# Mutating a minibinder against a phage head-tail connector protein

The target was the phage gp6-like head-tail connector protein from Treponema.

Target sequence: MAYITPEDLKKFSDKFPSDESLLQNYCDSAEKIIEDYLGYSPESQNYETSARGINSHFFPLEAKPVTEITSVTQDGETVDLSQIRVVKNTNYIAFDDDSKFLDGVKYTVNYTAGFSTVPAPIVTAALQIASLLWESAGGNVSVTSTSYLDSASRTFQSFKPDRFLEPNIGKYKLAKVDY

Starting binder: SEVEKIEKELEKIFKSLGKNFDEFYEKYGSLRKKVLEILDNEDLTDEERQKIVHLFFVSEKKLRELQ

The two are predicted to dock like this:
Amino acid sequence: MAYITPEDLKKFSDKFPSDESLLQNYCDSAEKIIEDYLGYSPESQNYETSARGINSHFFPLEAKPVTEITSVTQDGETVDLSQIRVVKNTNYIAFDDDSKFLDGVKYTVNYTAGFSTVPAPIVTAALQIASLLWESAGGNVSVTSTSYLDSASRTFQSFKPDRFLEPNIGKYKLAKVDY
Amino acid sequence: SEVEKIEKELEKIFKSLGKNFDEFYEKYGSLRKKVLEILDNEDLTDEERQKIVHLFFVSEKKLRELQ
């Protein structure tokens, strides 16, 4: 997954070195921190979610927004997609006729979810985190920068990134779902 | 907000569960019938819609666990 690059990071701040191989690691770590906060990768991709129903009118998927449902099965039997609706801009589906996802029945849903263009607030937050990780690792660190990056990342996580991220990207966060 | 109003109503309804099953099912059923119309309201933000549908899913999960 890559919605920020070393080039983006250099445009964001003028303090980075020309060796982009080290910057990619910081970009990757920043994206992982964002993904952990959101509960999903924000880039559009294909998913398959399998879970047993709980007699709810709603069935949670693993990412949002859901942009296309490609198939649904109920204990291996195809469900007519005309009966399935996406709750607008959420990670939930429902039956159009208000039927329930039956208790104990295994539903498998194949779908596309996430943003075709990652929203600017998410991109900016990722670049801020990558810059913060770079500064915390001492910048321009040689062959040991992966070790320092891991330490900086753990330090950032220990400060409860929710407070840092919530004001600008909290609205994109997926609520926890325990099946 | 709409989310807080619905959340408080759900809490009140679930407190009645052990006291009067007919009252619980009447009130919960009434609120549930409004859910799809609430979720289709164009005035809701995407964040509000997400929180509301999640509240109902969690409530139905809780109801399943109590049965």
């Amino acid at each position: 997954m890559a919605y920020i690059t070393p080039e983006d990071l250099k445009k964001f701040s003028d303090k980075f070195p020309s060796d982009e191989s080290l910057l990619q690691n910081y970009c990757d770590s920043a994206e992982k921190i964002i993904e952990d906060y959101l509960g999903y990768s924000p880039e559009s991709q294909n998913y398959e979610t399998s879970a047993r129903g709980i007699n709810s009118h709603f069935f949670p998927l693993e990412a949002k927004p859901v942009t296309e449902i490609t198939s649904v099965t109920q204990d291996g039997e195809t469900v007519d997609l005309s009966q399935i609706r996406v709750v607008k801009n959420t990670n939930y589906i429902a039956f159009d006729d208000d039927s329930k996802f039956l208790d104990g029945v295994k539903y498998t849903v194949n779908y596309t979810a996430g943003f075709s263009t990652v929203p600017a607030p998410i991109v900016t937050a990722a670049l801020q985190i990558a810059s913060l990780l770079w500064e915390s690792a001492g910048g321009n660190v040689s062959v040991t920068s992966t070790s320092y990056l891991d330490s900086a990342s753990r330090t950032f996580q220990s400060f409860k990134p929710d407070r840092f991220l919530e004001p600008n990207i909290g609205k994109y966060k997926l609520a926890k779902v325990d099946y | 907000s709409e989310v807080e109003k619905i959340e408080k109503e759900l809490e009140k309804i679930f407190k009645s569960l052990g006291k009067n099953f007919d009252e619980f099912y009447e009130k919960y059923g009434s609120l549930r019938k409004k859910v799809l119309e609430i979720l289709d309201n164009e005035d809701l933000t995407d964040e509000e819609r997400q929180k509301i549908v999640h509240l109902f899913f969690v409530s139905e999960k809780k109801l399943r666990e109590l049965q």

Every structure and binding outcome below was predicted by computation, and none was measured.

## Round 1: Val53→Leu + Phe57→Leu

In the binder's third helix, Val53 packed against target Phe58, Val87, Thr90 and Tyr92, and Phe57 against target Ile54, Ser56, Phe58, Pro60 and Tyr92. Mutating both loosened the predicted grip, so the starting design remained the running best. Leu53 lost target Val87, while Leu57 reached Val177 but lost Ile54, Ser56 and Pro60. Hydrophobicity alone apparently could not replace the original shapes.

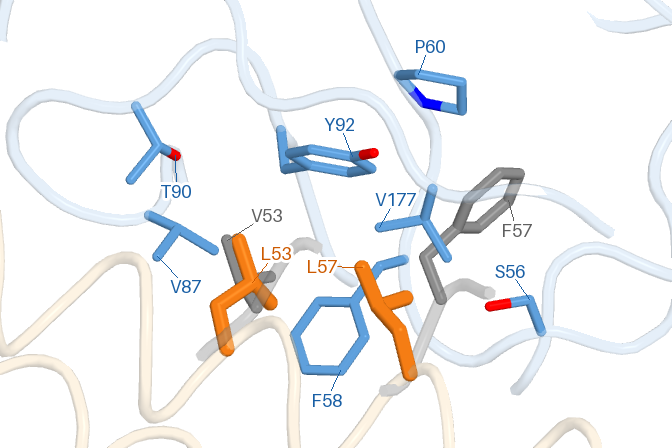
Val53→Leu and Phe57→Leu near target Phe58 and Tyr92, with old side chains gray, new ones orange and target residues blue. Throughout, dashed lines are the polar contacts of just the one model drawn; the discussion ignores those that don't recur across predictions.

## Round 2: Asp40→Met

Binder Asp40, in the second helix, formed a salt bridge with target Arg85. Predicted affinity turned out higher with methionine, which was carried forward. Met40 packed against that arginine, and binder Arg49 gained a hydrogen bond to the backbone of target Lys88. Exposed salt bridges often contribute little, so these gains may have outweighed the lost pairing.

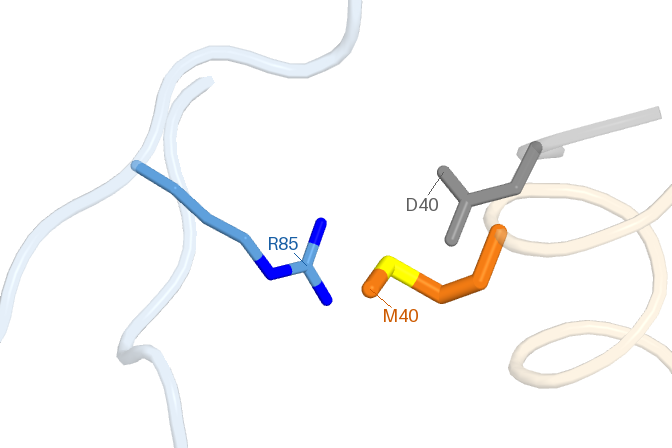
Asp40→Met beside target Arg85.

## Round 3: Arg49→Val

Binder Arg49, in the third helix, lay against target Val87, Lys88 and Thr90 and made that backbone hydrogen bond. Valine was a predicted downgrade and was discarded. It lost the bond and target Val87, while binder Leu36 and Leu39 left target Phe58. A short, nonpolar side chain probably could not secure this loop as arginine had.

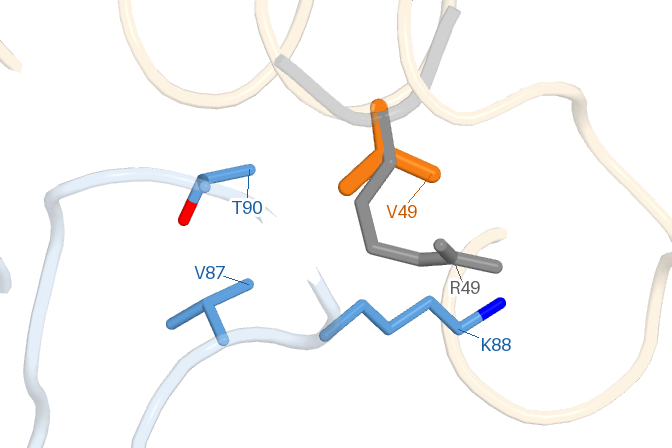
Arg49→Val beside target Val87, Lys88 and Thr90.

## Round 4: Lys15→Pro + Arg49→Val

The same mutation of the loop-binding Arg49 was paired with one at binder Lys15, a first-helix residue without steady target contact. The result was probably a far worse binder than the running best. Val49 again lacked the backbone bond, and Pro15 made no steady contact. Proline can disturb a helix, but the contacts did not explain the larger drop.

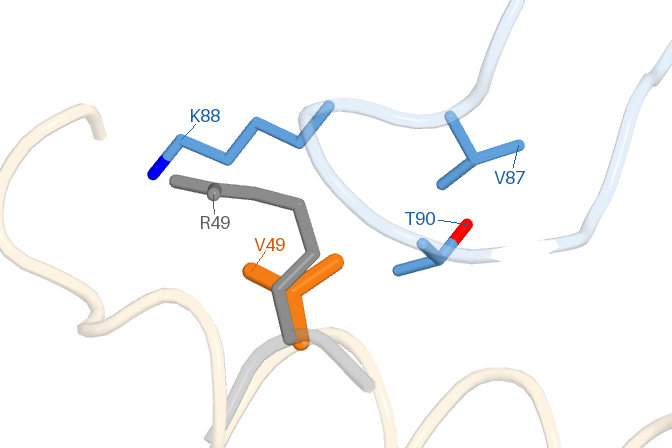
Arg49→Val with target Val87, Lys88 and Thr90.

## Round 5: Val53→Phe

Binder Val53 sat among target Phe58, Val87, Thr90 and Tyr92. Phenylalanine had a strongly unfavorable predicted effect and was rejected. The complex could not be modeled reliably, plausibly because the ring was too large for a space that suited valine.

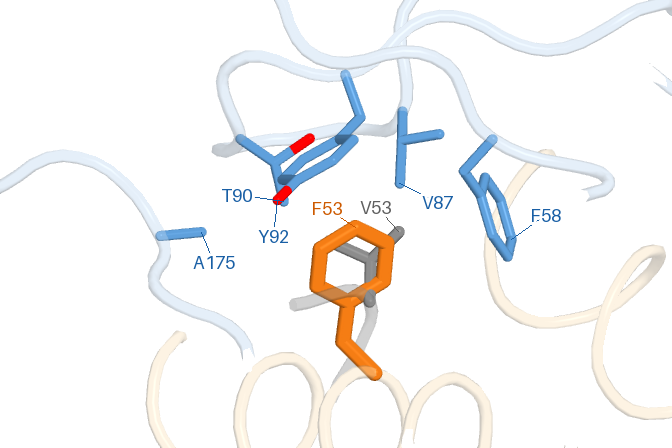
Val53→Phe among target Phe58, Val87, Thr90 and Tyr92.

## Round 6: Glu60→Tyr

Binder Glu60, in the third helix, touched and hydrogen-bonded to target Ser56. With tyrosine, the design was expected to bind less strongly than the running best. Tyr60 packed against target Ser56 and His57 but bonded to His57 instead, and binder Arg49 lost its backbone bond. A flexible carboxylate may suit this polar loop better than a bulky ring.

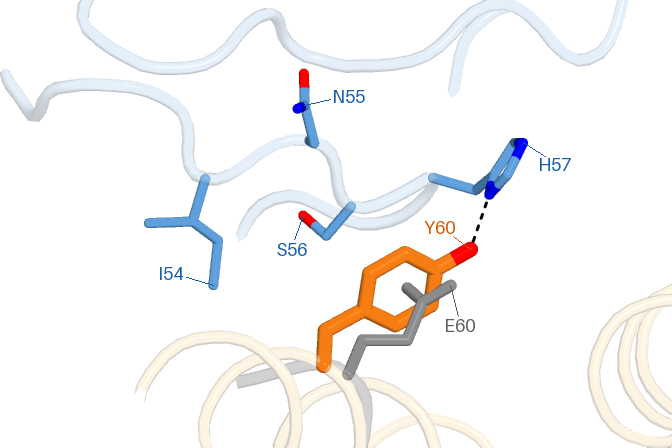
Glu60→Tyr beside target Ser56 and His57.

## Round 7: Glu47→Asp + Arg49→Ser + Lys61→Thr

Along the binder's third helix, Glu47 touched target Lys171, Arg49 held the Lys88 loop, and Lys61 reached target Ile54, Asp178 and Tyr179. Shortening all three weakened the modeled grip, and none was kept. Asp47 had no steady partner, while Ser49 and Thr61 only grazed the target. Lost reach was the likely cause, though no single mutation could be blamed.

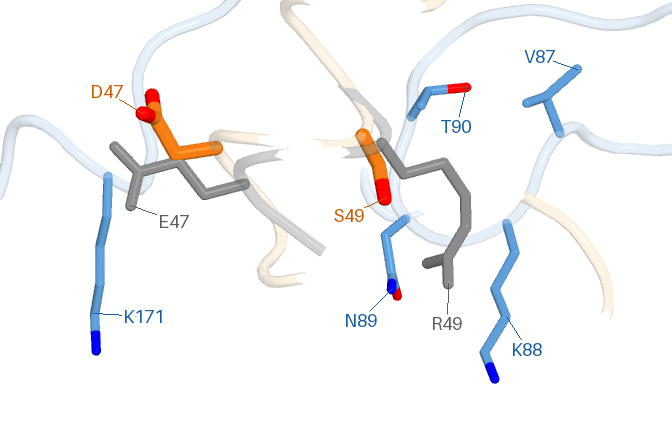
Glu47→Asp and Arg49→Ser near target Lys88, Thr90 and Lys171.

## Round 8: Glu47→Ser + Phe57→Leu + Glu60→Asn

Binder Glu47 contacted target Lys171, Phe57 covered the patch around target Phe58 and Tyr92, and Glu60 bonded to target Ser56. Predicted affinity fell far below that of the running best. No dependable binding arrangement emerged, perhaps because nonpolar and polar contacts were trimmed together.

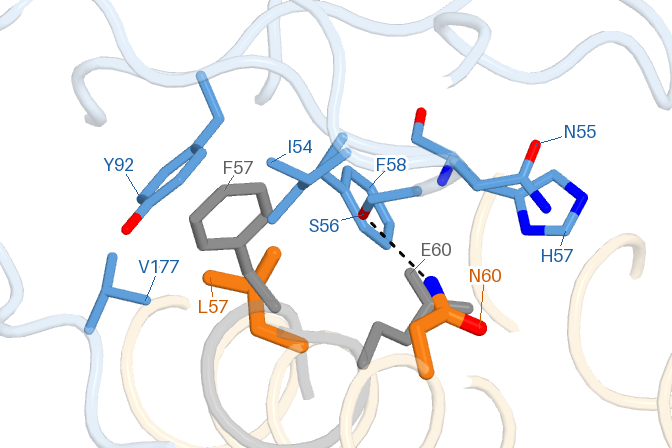
Phe57→Leu and Glu60→Asn near target Ser56, Phe58 and Tyr92.

## Round 9: Arg49→Trp

Binder Arg49 supplied both packing and a backbone hydrogen bond at the target's Lys88 loop. Tryptophan was a step down in predicted binding and was dropped. It touched target Val87 and Lys88 but lost Thr90 and the bond, and binder Val53 lost target Val87 and Thr90. Despite new binder contacts with target Tyr179, bulk seemed a poor substitute for arginine's flexible, hydrogen-bonding reach.

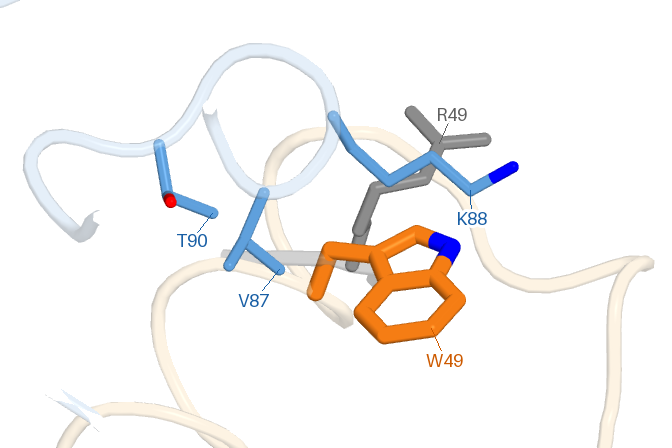
Arg49→Trp beside target Val87, Lys88 and Thr90.

## Round 10: Arg64→Val

Near the end of the binder's third helix, Arg64 packed against target Ile54 and formed a salt bridge with target Asp103. Valine probably made a worse binder, so arginine stayed. Val64 merely brushed target Ile54, Asn55 and Asp103, suggesting that length, charge or both mattered here.

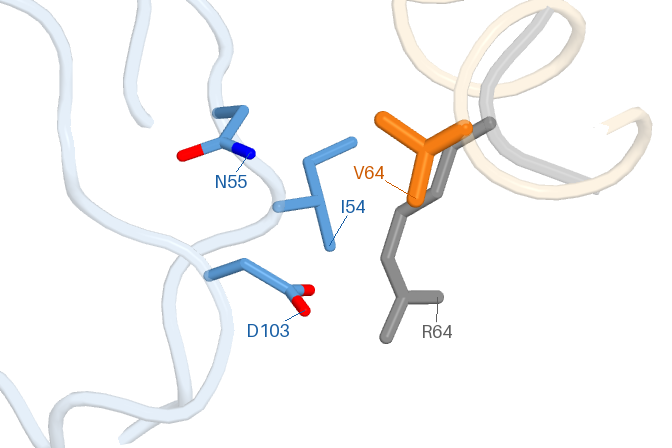
Arg64→Val near target Ile54, Asn55 and Asp103.

## Round 11: Arg49→Ala + Val53→Leu

Binder Arg49 and Val53, one helical turn apart, shared target Val87 and Thr90. The pair's computed effect on binding was highly unfavorable, and neither mutation was kept. Ala49 touched only target Lys88. Leu53 retained valine's partners, but binder His54 lost target Tyr92 and binder Leu39 lost target Phe58. Weaker loop contact and crowding by leucine may both have contributed.

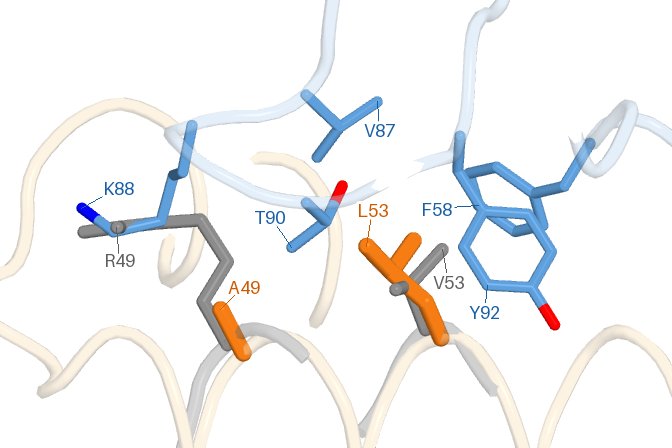
Arg49→Ala and Val53→Leu near target Phe58, Lys88 and Tyr92.

## Round 12: Glu47→Asp + Arg49→Ala + Gln50→Glu

Binder Glu47 touched target Lys171, Arg49 held the Lys88 loop, and Gln50 packed against target Thr90 and hydrogen-bonded to Asn91. The mutant was expected to bind much less strongly than the running best. Glu50 gained a salt bridge with target Lys64 and a bond to the Ala175 backbone, but lost Asn91. Asp47 lacked steady contact, and Ala49 kept only target Lys88. The new pairings apparently could not offset a weakened hold on the loop.

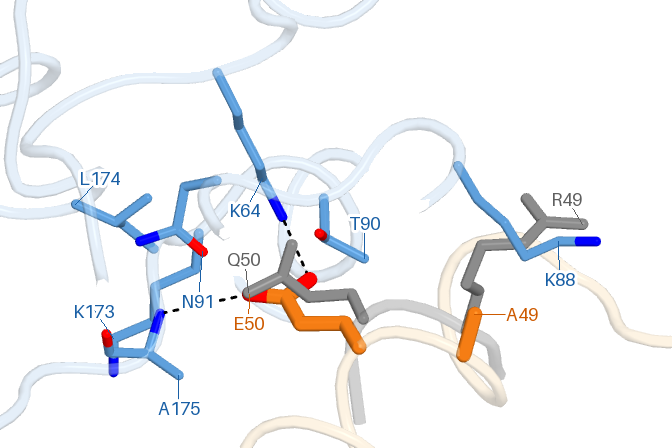
Arg49→Ala and Gln50→Glu near target Lys64, Lys88, Asn91 and Ala175.

## Round 13: Leu36→Tyr + Val53→Ile

Binder Leu36, in the second helix, touched target His57 and Phe58, while Val53 met Phe58 from the third. These mutations slackened the predicted grip and were set aside. Both kept their partners, and Tyr36 added a hydrogen bond to target Asp98. However, binder Arg49 lost its backbone bond and binder His54 stopped packing against target Tyr92, so the added bulk may have displaced useful contacts.

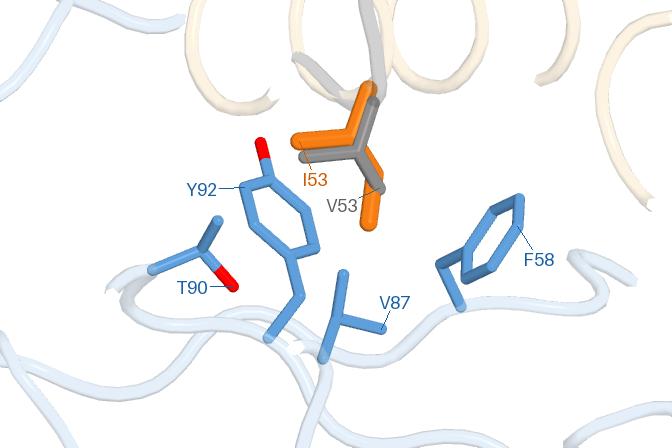
Val53→Ile among target Phe58, Val87, Thr90 and Tyr92.

## Round 14: Lys15→Pro + Ser16→Leu + His54→Asp

Binder Lys15 and Ser16 had no steady target contact, whereas His54, in the third helix, bonded to target Tyr92 and packed against it and Ala175. Predicted affinity rose, and all three mutations joined the running best. Asp54 kept the Tyr92 contacts but lost Ala175, binder Arg32 formed a salt bridge with target Asp98, and Pro15 and Leu16 made no steady contact. Aspartate can accept a tyrosine's hydrogen bond well, but the source of the gain was unresolved, particularly as Pro15 had accompanied a large drop in round 4.

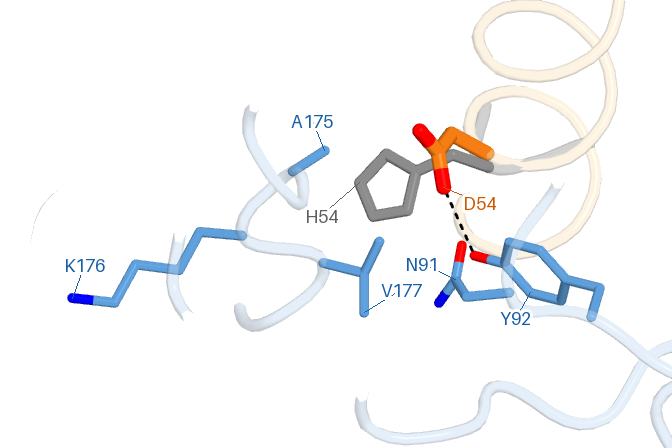
His54→Asp beside target Tyr92 and Ala175.

## Round 15: Glu47→Arg + Phe57→His

Binder Glu47 touched target Lys171, and Phe57 spanned target Ile54, Ser56, Phe58, Pro60, Tyr92 and Val177. The pair was a major predicted downgrade and was rejected. Arg47 had no steady contact, and His57 in the binder retained only target Pro60, Tyr92 and Val177. A smaller polar ring probably suited this patch poorly, and arginine may have been repelled by Lys171.

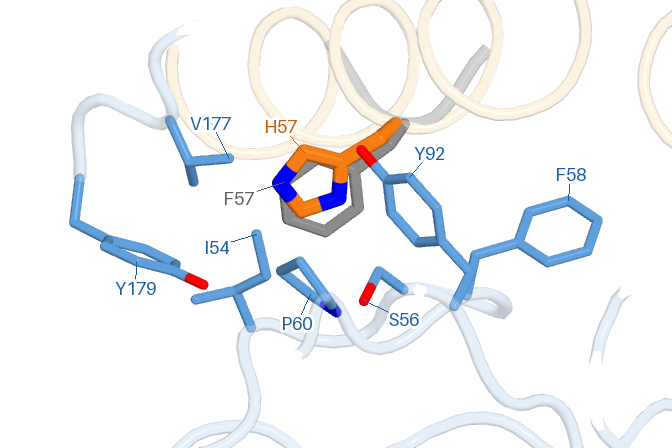
Phe57→His near target Phe58, Pro60, Tyr92 and Val177.

## Round 16: Gln50→Asn + Glu60→Thr

Binder Gln50 bonded to target Asn91, and Glu60 now bonded to target Ser56 and His57. This variant was probably a much poorer binder than the running best. Its placement on the target was uncertain, possibly because the shorter side chains could not reach their partners.

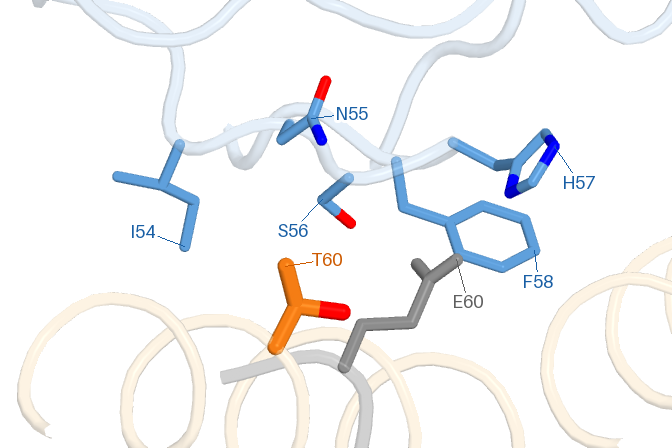
Glu60→Thr near target Ser56 and His57.

## Round 17: Val53→Met + Phe57→Thr + Arg64→Tyr

Binder Val53 and Phe57 packed around target Phe58 and Tyr92, and Arg64 paired with target Asp103. The predicted effect was severely unfavorable, leaving the running best unchanged. No trustworthy complex was obtained. Reshaping the nonpolar center while removing a charge pair was plausibly too disruptive.

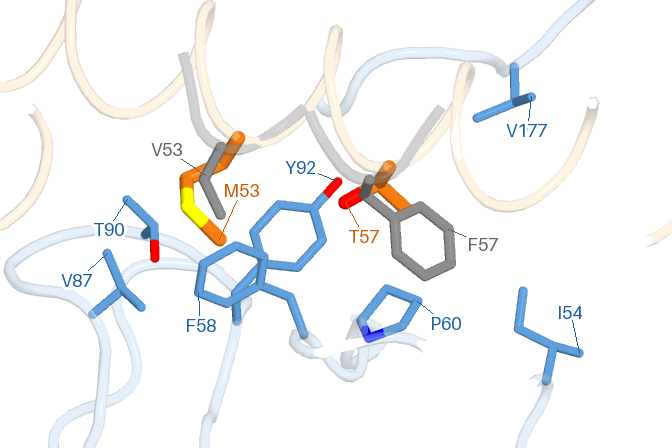
Val53→Met and Phe57→Thr near target Phe58, Val87 and Tyr92.

## Round 18: Arg32→Ala + Lys61→Met

Binder Arg32, in the second helix, touched target His57 and paired with Asp98, while Lys61 touched target Ile54 and bonded to the Val177 backbone. The mutant was expected to bind more strongly and became the running best. Ala32 only skimmed target His57, but Met61 packed against target Ile54, Val177, Asp178 and Tyr179. Binder Val35 also gained target Phe58, and Glu60 exchanged its Ser56 bond for one to the Phe58 backbone. Broader nonpolar packing may have outweighed the lost salt bridge, although neither mutation was tested alone.

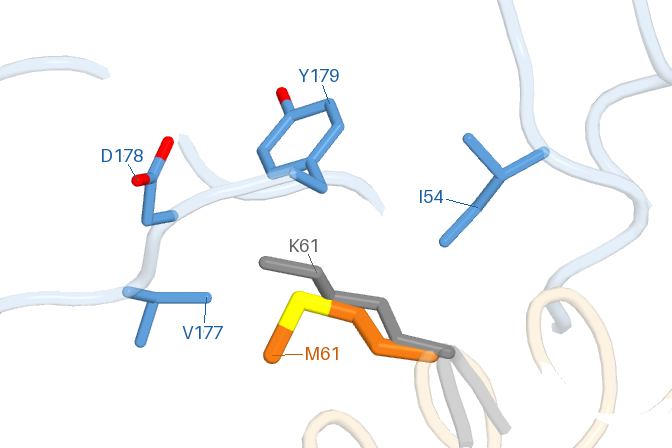
Lys61→Met beside target Ile54, Val177, Asp178 and Tyr179.

## The best design

The best design carried Lys15→Pro + Ser16→Leu + Arg32→Ala + Asp40→Met + His54→Asp + Lys61→Met. It was predicted to bind far better than the starting design, through a confidently modeled interface.

Final binder: SEVEKIEKELEKIFPLLGKNFDEFYEKYGSLAKKVLEILMNEDLTDEERQKIVDLFFVSEMKLRELQ

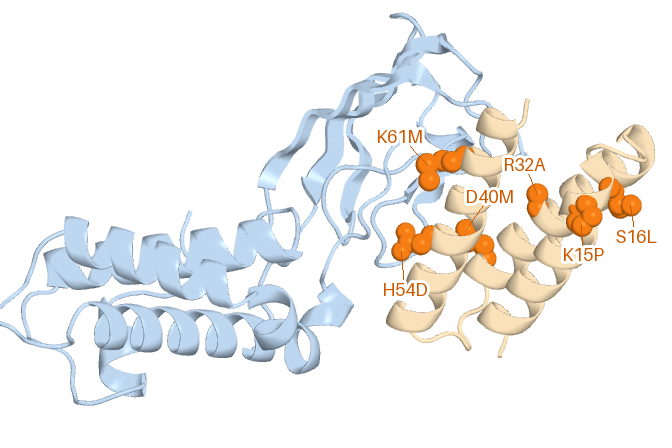
The final complex, with the target pale blue, the binder pale orange and the mutated side chains as orange spheres.

## What this target wants

The predictions favored a closely fitted nonpolar center around target Phe58, Val87 and Tyr92. Binder Val53 and Phe57 filled it, supported by Val35, Leu36, Leu39 and Phe56. Every variant with a larger residue at 53 or a smaller one at 57 fared worse, although only Val53→Phe was tested alone.

Around that center, the models preferred long polar side chains on the binder: Arg49 and Gln50 for the target loop from Val87 to Asn91, Glu60 for the loop at target His57, and Arg64 for target Ile54 and Asp103. Binder Asp46 and Asp54 added hydrogen bonds to target Asn89 and Tyr92.

Methionine was favored at binder position 40, though its Arg85 contact did not persist in the final model, and at position 61 when paired with Ala32. Salt bridges therefore needed judging individually, since those at binder positions 32 and 40 proved dispensable. The predictions chiefly argued against crowding position 53, shrinking the ring at 57, shortening the polar side chains at 49, 50, 60 and 64, or placing bulky rings at 49 or 60.